# Recognizing a helical surface on coactosin-like protein

A helical surface rich in glycine, alanine and threonine offers a partner few large side chains to grip. The site considered here, on the actin-binding coactosin-like protein, posed this problem: its small residues lay among a leucine, an arginine and a lysine, near the flexible start of the chain.

Target sequence: MATKIDKEACRTAYNLVRDDSSAVIWVTFKYDGSTIVPGEQGAEYQDFIQQCTDDVRLFAFVRFTTGDAMSKRSKFALITWIGENVSGLQRAKTGTDKTLVKEVVQNFAKEFVISDRKELEEDFIKNELKKAGGANYDAQTE

Starting sequence of the 81-residue minibinder: SPKMNKKQLKKYFDFLLGKADDLIRLLGGDDEEVIELIKMLADAHDYSEEFENSPGFEEENERMLDEALELTIKLFKRAFQ

Co-folded model of the target and the binder:
Amino acid sequence: MATKIDKEACRTAYNLVRDDSSAVIWVTFKYDGSTIVPGEQGAEYQDFIQQCTDDVRLFAFVRFTTGDAMSKRSKFALITWIGENVSGLQRAKTGTDKTLVKEVVQNFAKEFVISDRKELEEDFIKNELKKAGGANYDAQTE
Amino acid sequence: SPKMNKKQLKKYFDFLLGKADDLIRLLGGDDEEVIELIKMLADAHDYSEEFENSPGFEEENERMLDEALELTIKLFKRAFQ
Repeated sequence: MATKIDKEACRTAYNLVRDDSSAVIWVTFKYDGSTIVPGEQGAEYQDFIQQCTDDVRLFAFVRFTTGDAMSKRSKFALITWIGENVSGLQRAKTGTDKTLVKEVVQNFAKEFVISDRKELEEDFIKNELKKAGGANYDAQTE
Repeated sequence: SPKMNKKQLKKYFDFLLGKADDLIRLLGGDDEEVIELIKMLADAHDYSEEFENSPGFEEENERMLDEALELTIKLFKRAFQ
């Protein structure tokens, strides 16, 4: 069964997070059968972490504010969460289905593939995004 | 005529899936040939779910997995260049 994506709905969710005037800082993209659709959204990063359980695979587009005196700015991440109880085939398919999500989520500083909730900690992600700053955007999306 | 029975074919699939996971780590999930490999494995899985009890299943399933193995070997060679 080939994976599909509801591009219009997912693009709307993506744009909501891109809008710096929006209170929404994260949206998830979930599987509804073989179709990727928008999931949840929120203004509090900890509420996103609660979505990432061991039985779940999802993608998320998240806005972080990285801070130092000279480079404080919003940076965006694409996060692929794959819970430890997700089957091996589903894990592999999720790892490659992100190409469909990237047709919609086109601009971000870095992507992450995470199965360990410790790697979702906000400070850890912010440090990784800070390391990615200053380089050519296309080179960073690897 | 098939060389493998259904139990052996399931083990073969699981083996190839494990190698595909290794290749995702080595080459990245956005590598075009890695994506092709995952599609091949997903297609083989879907075929087995639908046709496991049909005549000729074992031969066709083995052929699909042999094709995936060929790409797997190619990708490991590329990963170590």

All structures were computer models of the two proteins together, and all outcomes were predicted from them rather than measured.

In the starting complex, the binder's first helix placed Leu17 against target Gly88 and Leu89, and Ile24 against target Ala92. Its second helix contributed Ile35, Ile38 and His45. Each candidate carried one substitution and was compared with the parent sequence, meaning the best design up to that point.

## 1. Ile38 to Val

Ile38, in the binder's second helix, rested against target Ala92, Lys93 and Thr96. With valine there, binding was expected to be stronger than that of the parent sequence, and the substitution was kept. Val38 touched the same residues with one carbon fewer. The shorter side chain may have fitted more comfortably, although the contacts alone did not explain the gain.

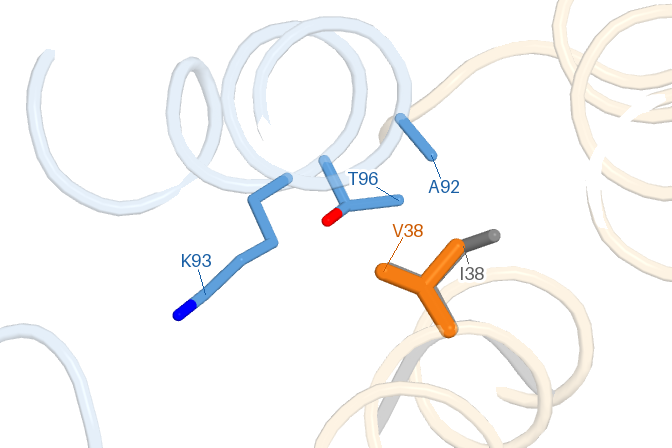
Ile38 to Val, with the old side chain in gray, the new one in orange, and target Ala92, Lys93 and Thr96 in blue. In every panel, a dashed line is a polar contact in that particular model; the text counts only contacts that most of the models share.

## 2. Asp30 to Val

Asp30 lay in a binder loop and only grazed target Thr99. Against the parent sequence, the valine candidate was predicted to be much the weaker binder, and it was set aside. No reliable placement on the target emerged. With so little direct contact at stake, the substitution may have disturbed the loop that positioned the helices.

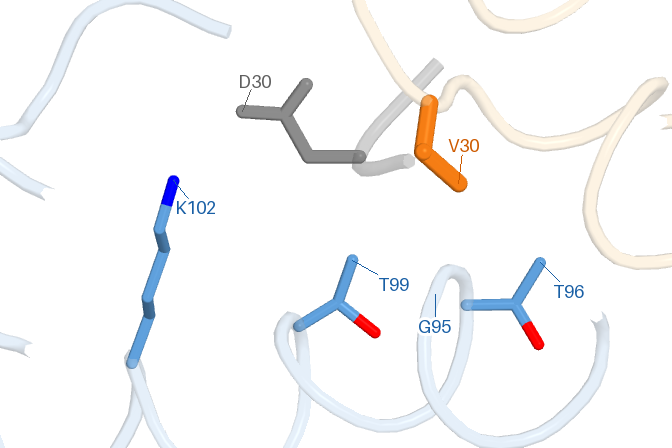
Asp30 to Val, with target Gly95, Thr96, Thr99 and Lys102.

## 3. Lys39 to Gln

Lys39, in the binder's second helix, had no lasting contact with the target. After substitution with glutamine, the complex was predicted to form more readily, and this candidate became the parent sequence. Gln39 made a hydrogen bond to target Lys93. A neutral amide can accept such a bond from lysine, and removing a positive charge may also have eased repulsion.

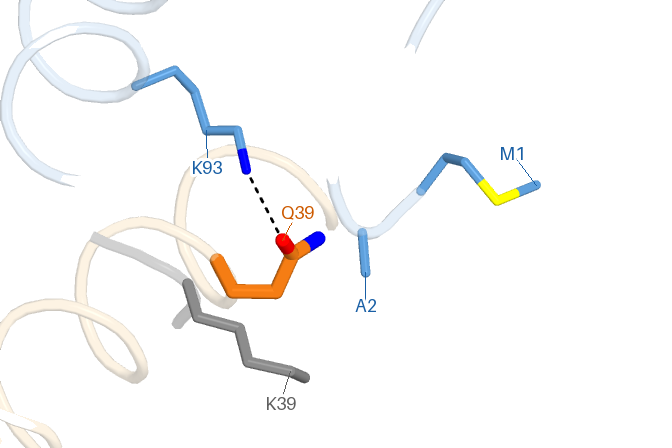
Lys39 to Gln, with target Met1, Ala2 and Lys93.

## 4. Ile24 to Tyr

In the current parent sequence, Ile24 of the first helix lay against target Ala92 and Thr96. Binding was expected to be weaker with tyrosine, so isoleucine stayed. Tyr24 contacted target Gly95 and Thr96 and hydrogen-bonded to the Gly95 backbone, while binder Ala42 came against target Lys93. The ring was perhaps too bulky for this shallow surface, at a cost the added bond could not repay.

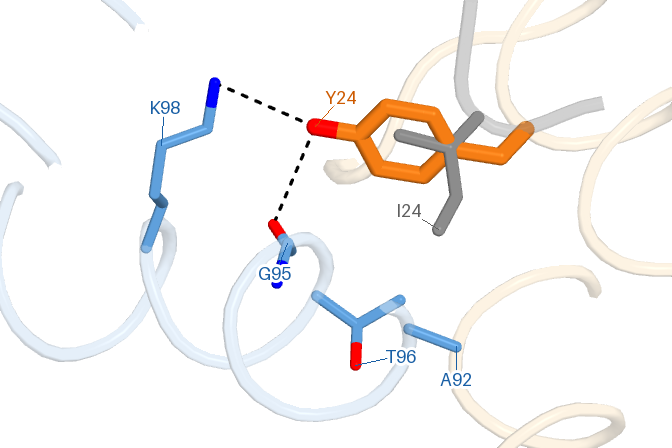
Ile24 to Tyr, with target Ala92, Gly95, Thr96 and Lys98.

## 5. Val38 to Asp

Binder Val38 sat among target Ala92, Lys93 and Thr96. Relative to the parent sequence, the aspartate candidate was computed to be a far weaker binder and was dropped. Its position on the target was uncertain. Burying a carboxylate here would probably have cost more in lost hydration than the nearby lysine could offset.

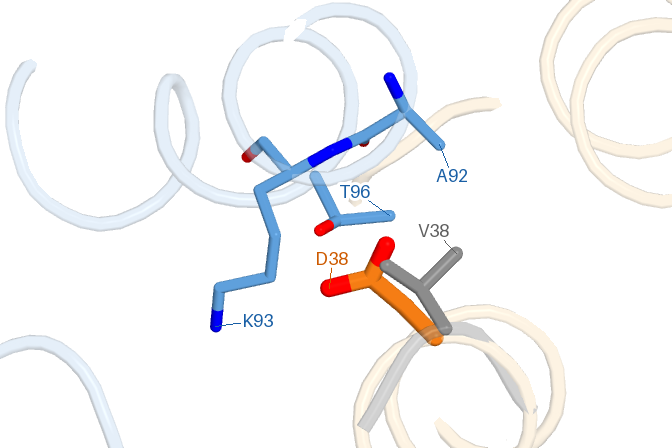
Val38 to Asp, laid onto the parent's pose, with target Ala92, Lys93 and Thr96.

## 6. His45 to Asn

His45, in the binder's second helix, leaned on target Leu89. With asparagine in its place, the complex was predicted to form about as readily, and the parent sequence stood. Asn45 also met Leu89, suggesting that this contact did not require a ring.

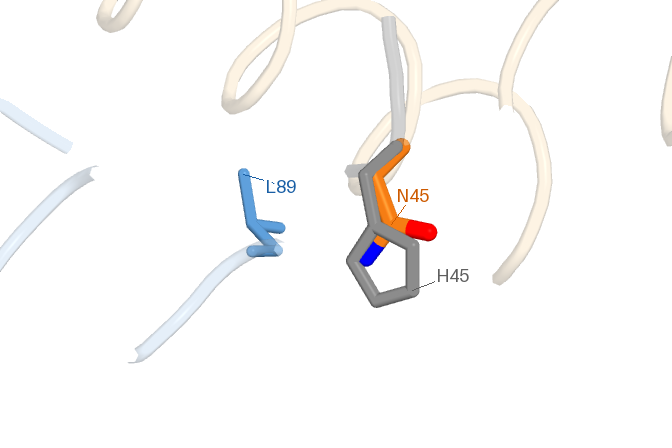
His45 to Asn, with target Leu89.

## 7. Ile24 to Leu

Binder Ile24 still touched target Ala92 and Thr96. For the leucine candidate, expected binding was stronger than for the parent sequence, and the substitution was carried forward. Leu24 kept both partners and reached target Gly95, while binder Ala42 met target Lys93. Tyrosine had also produced those additions, so they were unlikely to be the whole explanation. Leucine, branching farther from the backbone than isoleucine, may have gained the reach without the bulk of a ring.

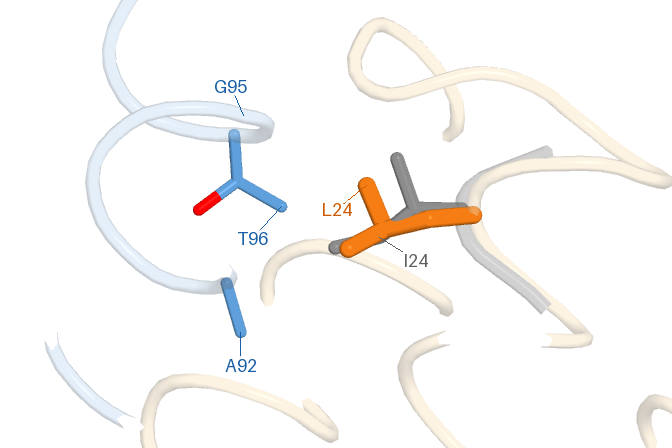
Ile24 to Leu, with target Ala92, Gly95 and Thr96.

## 8. Leu17 to Val

Leu17, in the binder's first helix, covered target Gly88 and Leu89. Compared with the parent sequence, the valine candidate was predicted to be the stronger binder and replaced it. Val17 retained only the Gly88 contact. Because glycine has no side chain, a compact partner may have let the two backbones sit together more easily.

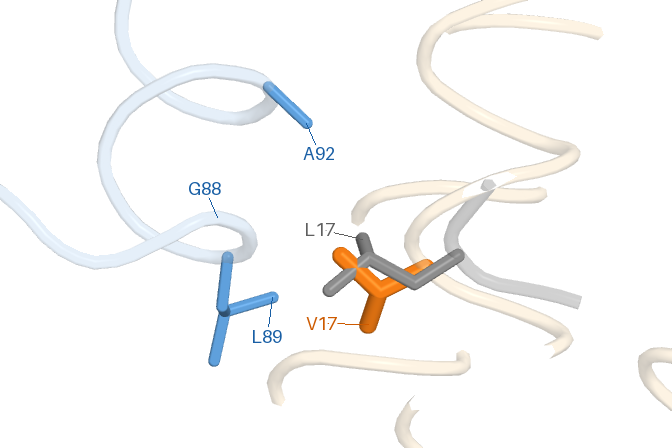
Leu17 to Val, with target Gly88, Leu89 and Ala92.

## 9. Gln39 to Val

Binder Gln39 now touched target Ala2 as well as hydrogen-bonding to target Lys93. On substitution with valine, the complex was expected to form far less readily, so glutamine was retained. Val39 held no persistent contact with the target. It probably lacked the length to reach Ala2, and its side chain had no polar group to offer the lysine.

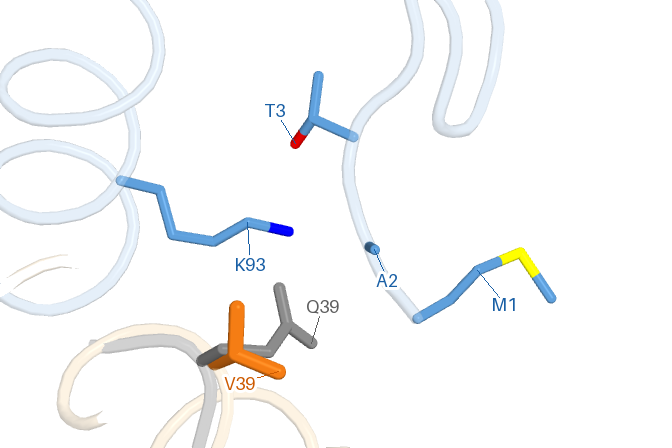
Gln39 to Val, with target Met1, Ala2, Thr3 and Lys93.

## 10. Asp21 to Leu

Asp21, in the binder's first helix, made only glancing contact with target Arg91. With leucine, predicted binding was stronger than that of the parent sequence, and the substitution was adopted. Leu21 spread across target Gly88, Arg91 and Ala92, while binder Leu24 lost its contact with Ala92. Nonpolar packing, perhaps including the hydrocarbon stem of the arginine, appeared to be worth more than a poorly engaged opposite charge.

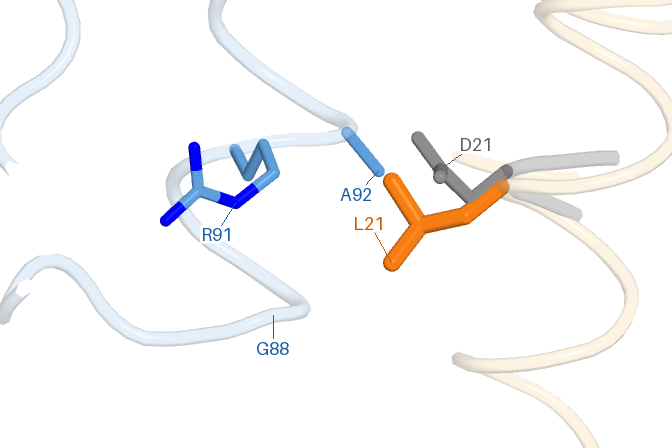
Asp21 to Leu, with target Gly88, Arg91 and Ala92.

## 11. Ile35 to Thr

Ile35, in the binder's second helix, lay against target Thr96. Beside the parent sequence, the threonine candidate was modelled as an about equally good binder and was not carried forward. Thr35 preserved the contact, and the backbone of binder Gly29 gained a hydrogen bond to target Thr99. Threonine's similar branching may have sufficed for packing, but the added bond brought no evident net benefit.

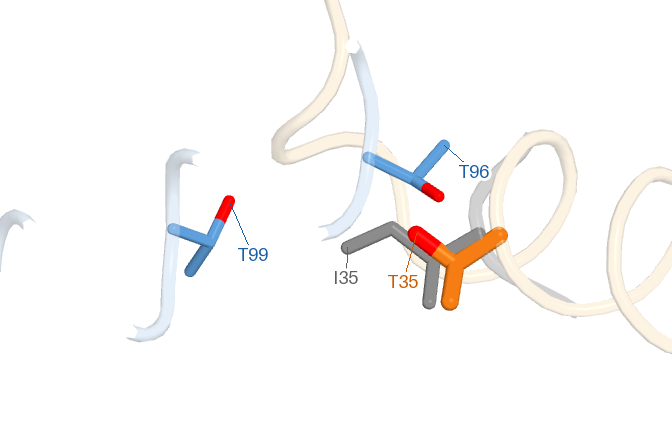
Ile35 to Thr, with target Thr96 and Thr99.

## 12. Asp30 to Thr

Asp30, in the binder loop, still scarcely reached target Thr99. With threonine there, the complex was predicted to form much less readily, and aspartate remained. No dependable bound arrangement was found. Threonine is polar but shares valine's branching at the beta carbon, so both may have strained the loop. Loss of the aspartate's charge was another possible cause.

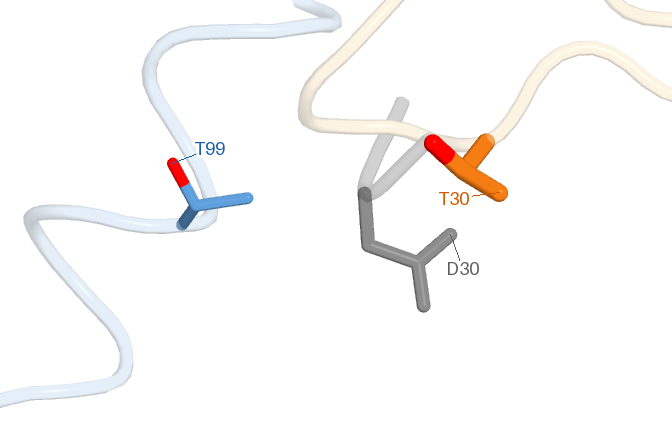
Asp30 to Thr, laid onto the parent's pose, with target Thr99.

## 13. Asp46 to Glu

Asp46, in the binder's second helix, formed a hydrogen bond to the backbone of target Met1. For the glutamate candidate, binding was expected to be on par with the parent sequence, which was left unchanged. Glu46 made the same bond. The end of the target chain was presumably mobile enough to accommodate an extra methylene group.

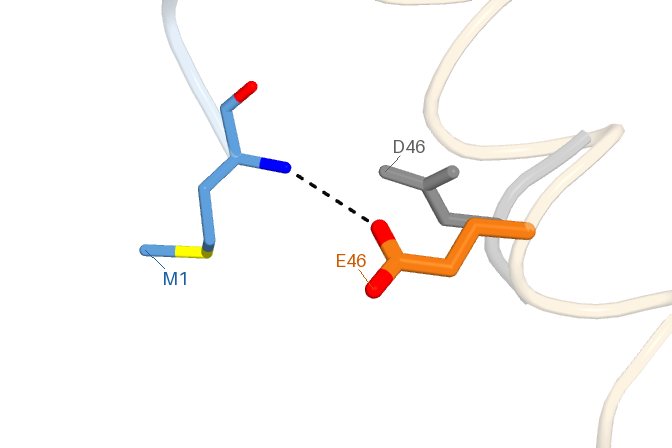
Asp46 to Glu, with target Met1.

## 14. Val17 to Ile

Binder Val17 rested on target Gly88. Against the parent sequence, the isoleucine candidate was predicted to be by far the weaker binder and was discarded. Although larger, Ile17 made no sustained target contact. Its added carbon may have prevented a close fit and shifted the binder, an interpretation consistent with the earlier preference for valine over leucine.

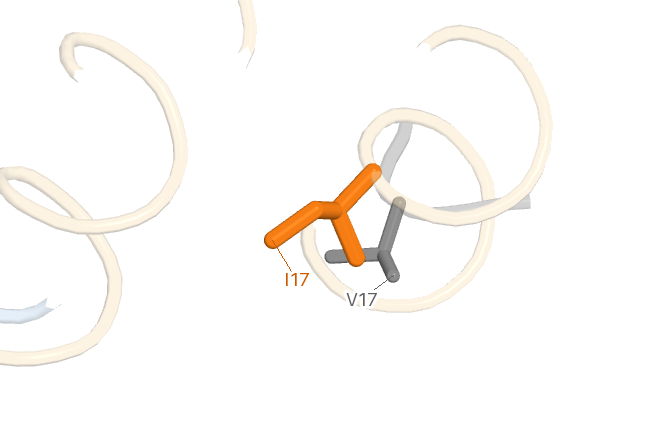
Val17 to Ile, with the parent binder laid onto the candidate's pose and no target residue near enough to be drawn.

## 15. Val38 to Gln

Binder Val38 occupied the patch formed by target Ala92, Lys93 and Thr96. After substitution with glutamine, the complex was computed to form far less readily, and valine was kept. The candidate could not be placed with confidence. Since glutamine is neutral, charge alone could not explain both this result and that for aspartate. The position more likely called for a small, nonpolar side chain.

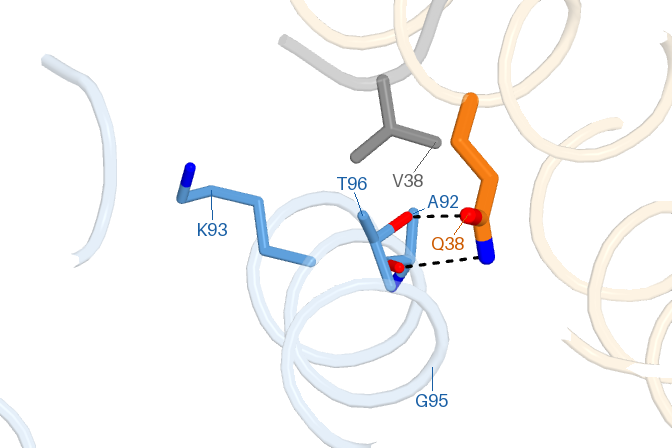
Val38 to Gln, laid over target Ala92, Lys93, Gly95 and Thr96.

## 16. His45 to Glu

Binder His45 remained in contact with target Leu89. With glutamate, expected binding was about level with that of the parent sequence, so histidine stayed. Glu45 still lay against Leu89. The tolerance of a ring, an amide and an acid suggested a partly exposed position where polar ends could remain in water.

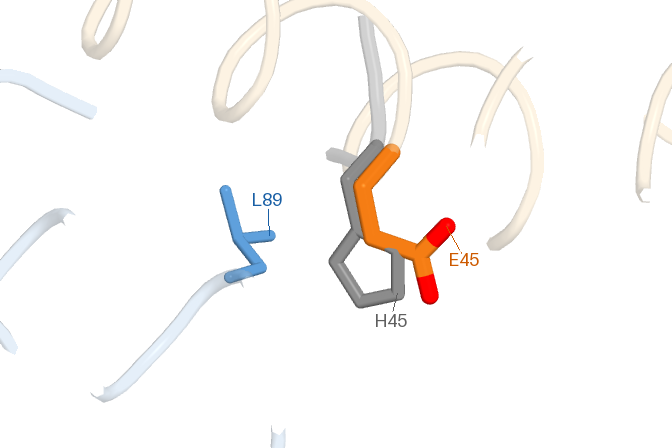
His45 to Glu, with target Leu89.

## What the site favored

The best design overall was candidate 10, which combined Val17, Leu21, Leu24, Val38 and Gln39. It was predicted to bind far better than the starting design, and its interface was modelled with confidence.

Final sequence: SPKMNKKQLKKYFDFLVGKALDLLRLLGGDDEEVIELVQMLADAHDYSEEFENSPGFEEENERMLDEALELTIKLFKRAFQ

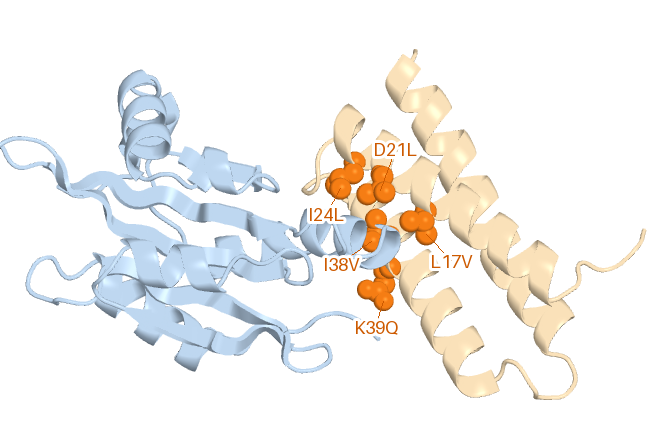
The final complex, with the target in pale blue, the binder in pale orange, and side chains that differ from the start as orange spheres.

The predictions favored aliphatic side chains of closely matched size along the target helix. On the binder's first helix, these were a compact Val17 over target Gly88, Leu21 across Gly88, Arg91 and Ala92, and Leu24 against Gly95. On the second, Val38 fitted among target Ala92, Lys93 and Thr96. Binder Phe13 and Ala42 added contacts with target Leu89 and Lys93, respectively, but were never varied.

Beside this core, the models favored hydrogen-bonding groups: binder Gln39 for target Lys93, and binder Asp43 and Asp46 for the backbone of target Met1. Asp43 was not varied, while either acid served at position 46. Binder position 35 accepted isoleucine or threonine, and position 45 accepted histidine, asparagine or glutamate.

The predictions argued against side chains larger than valine at binder position 17, tyrosine at 24, polar or charged residues at 38, and lysine or valine in place of the amide at 39. They also favored keeping Asp30 over a beta-branched replacement in the binder loop, even though it hardly met the target.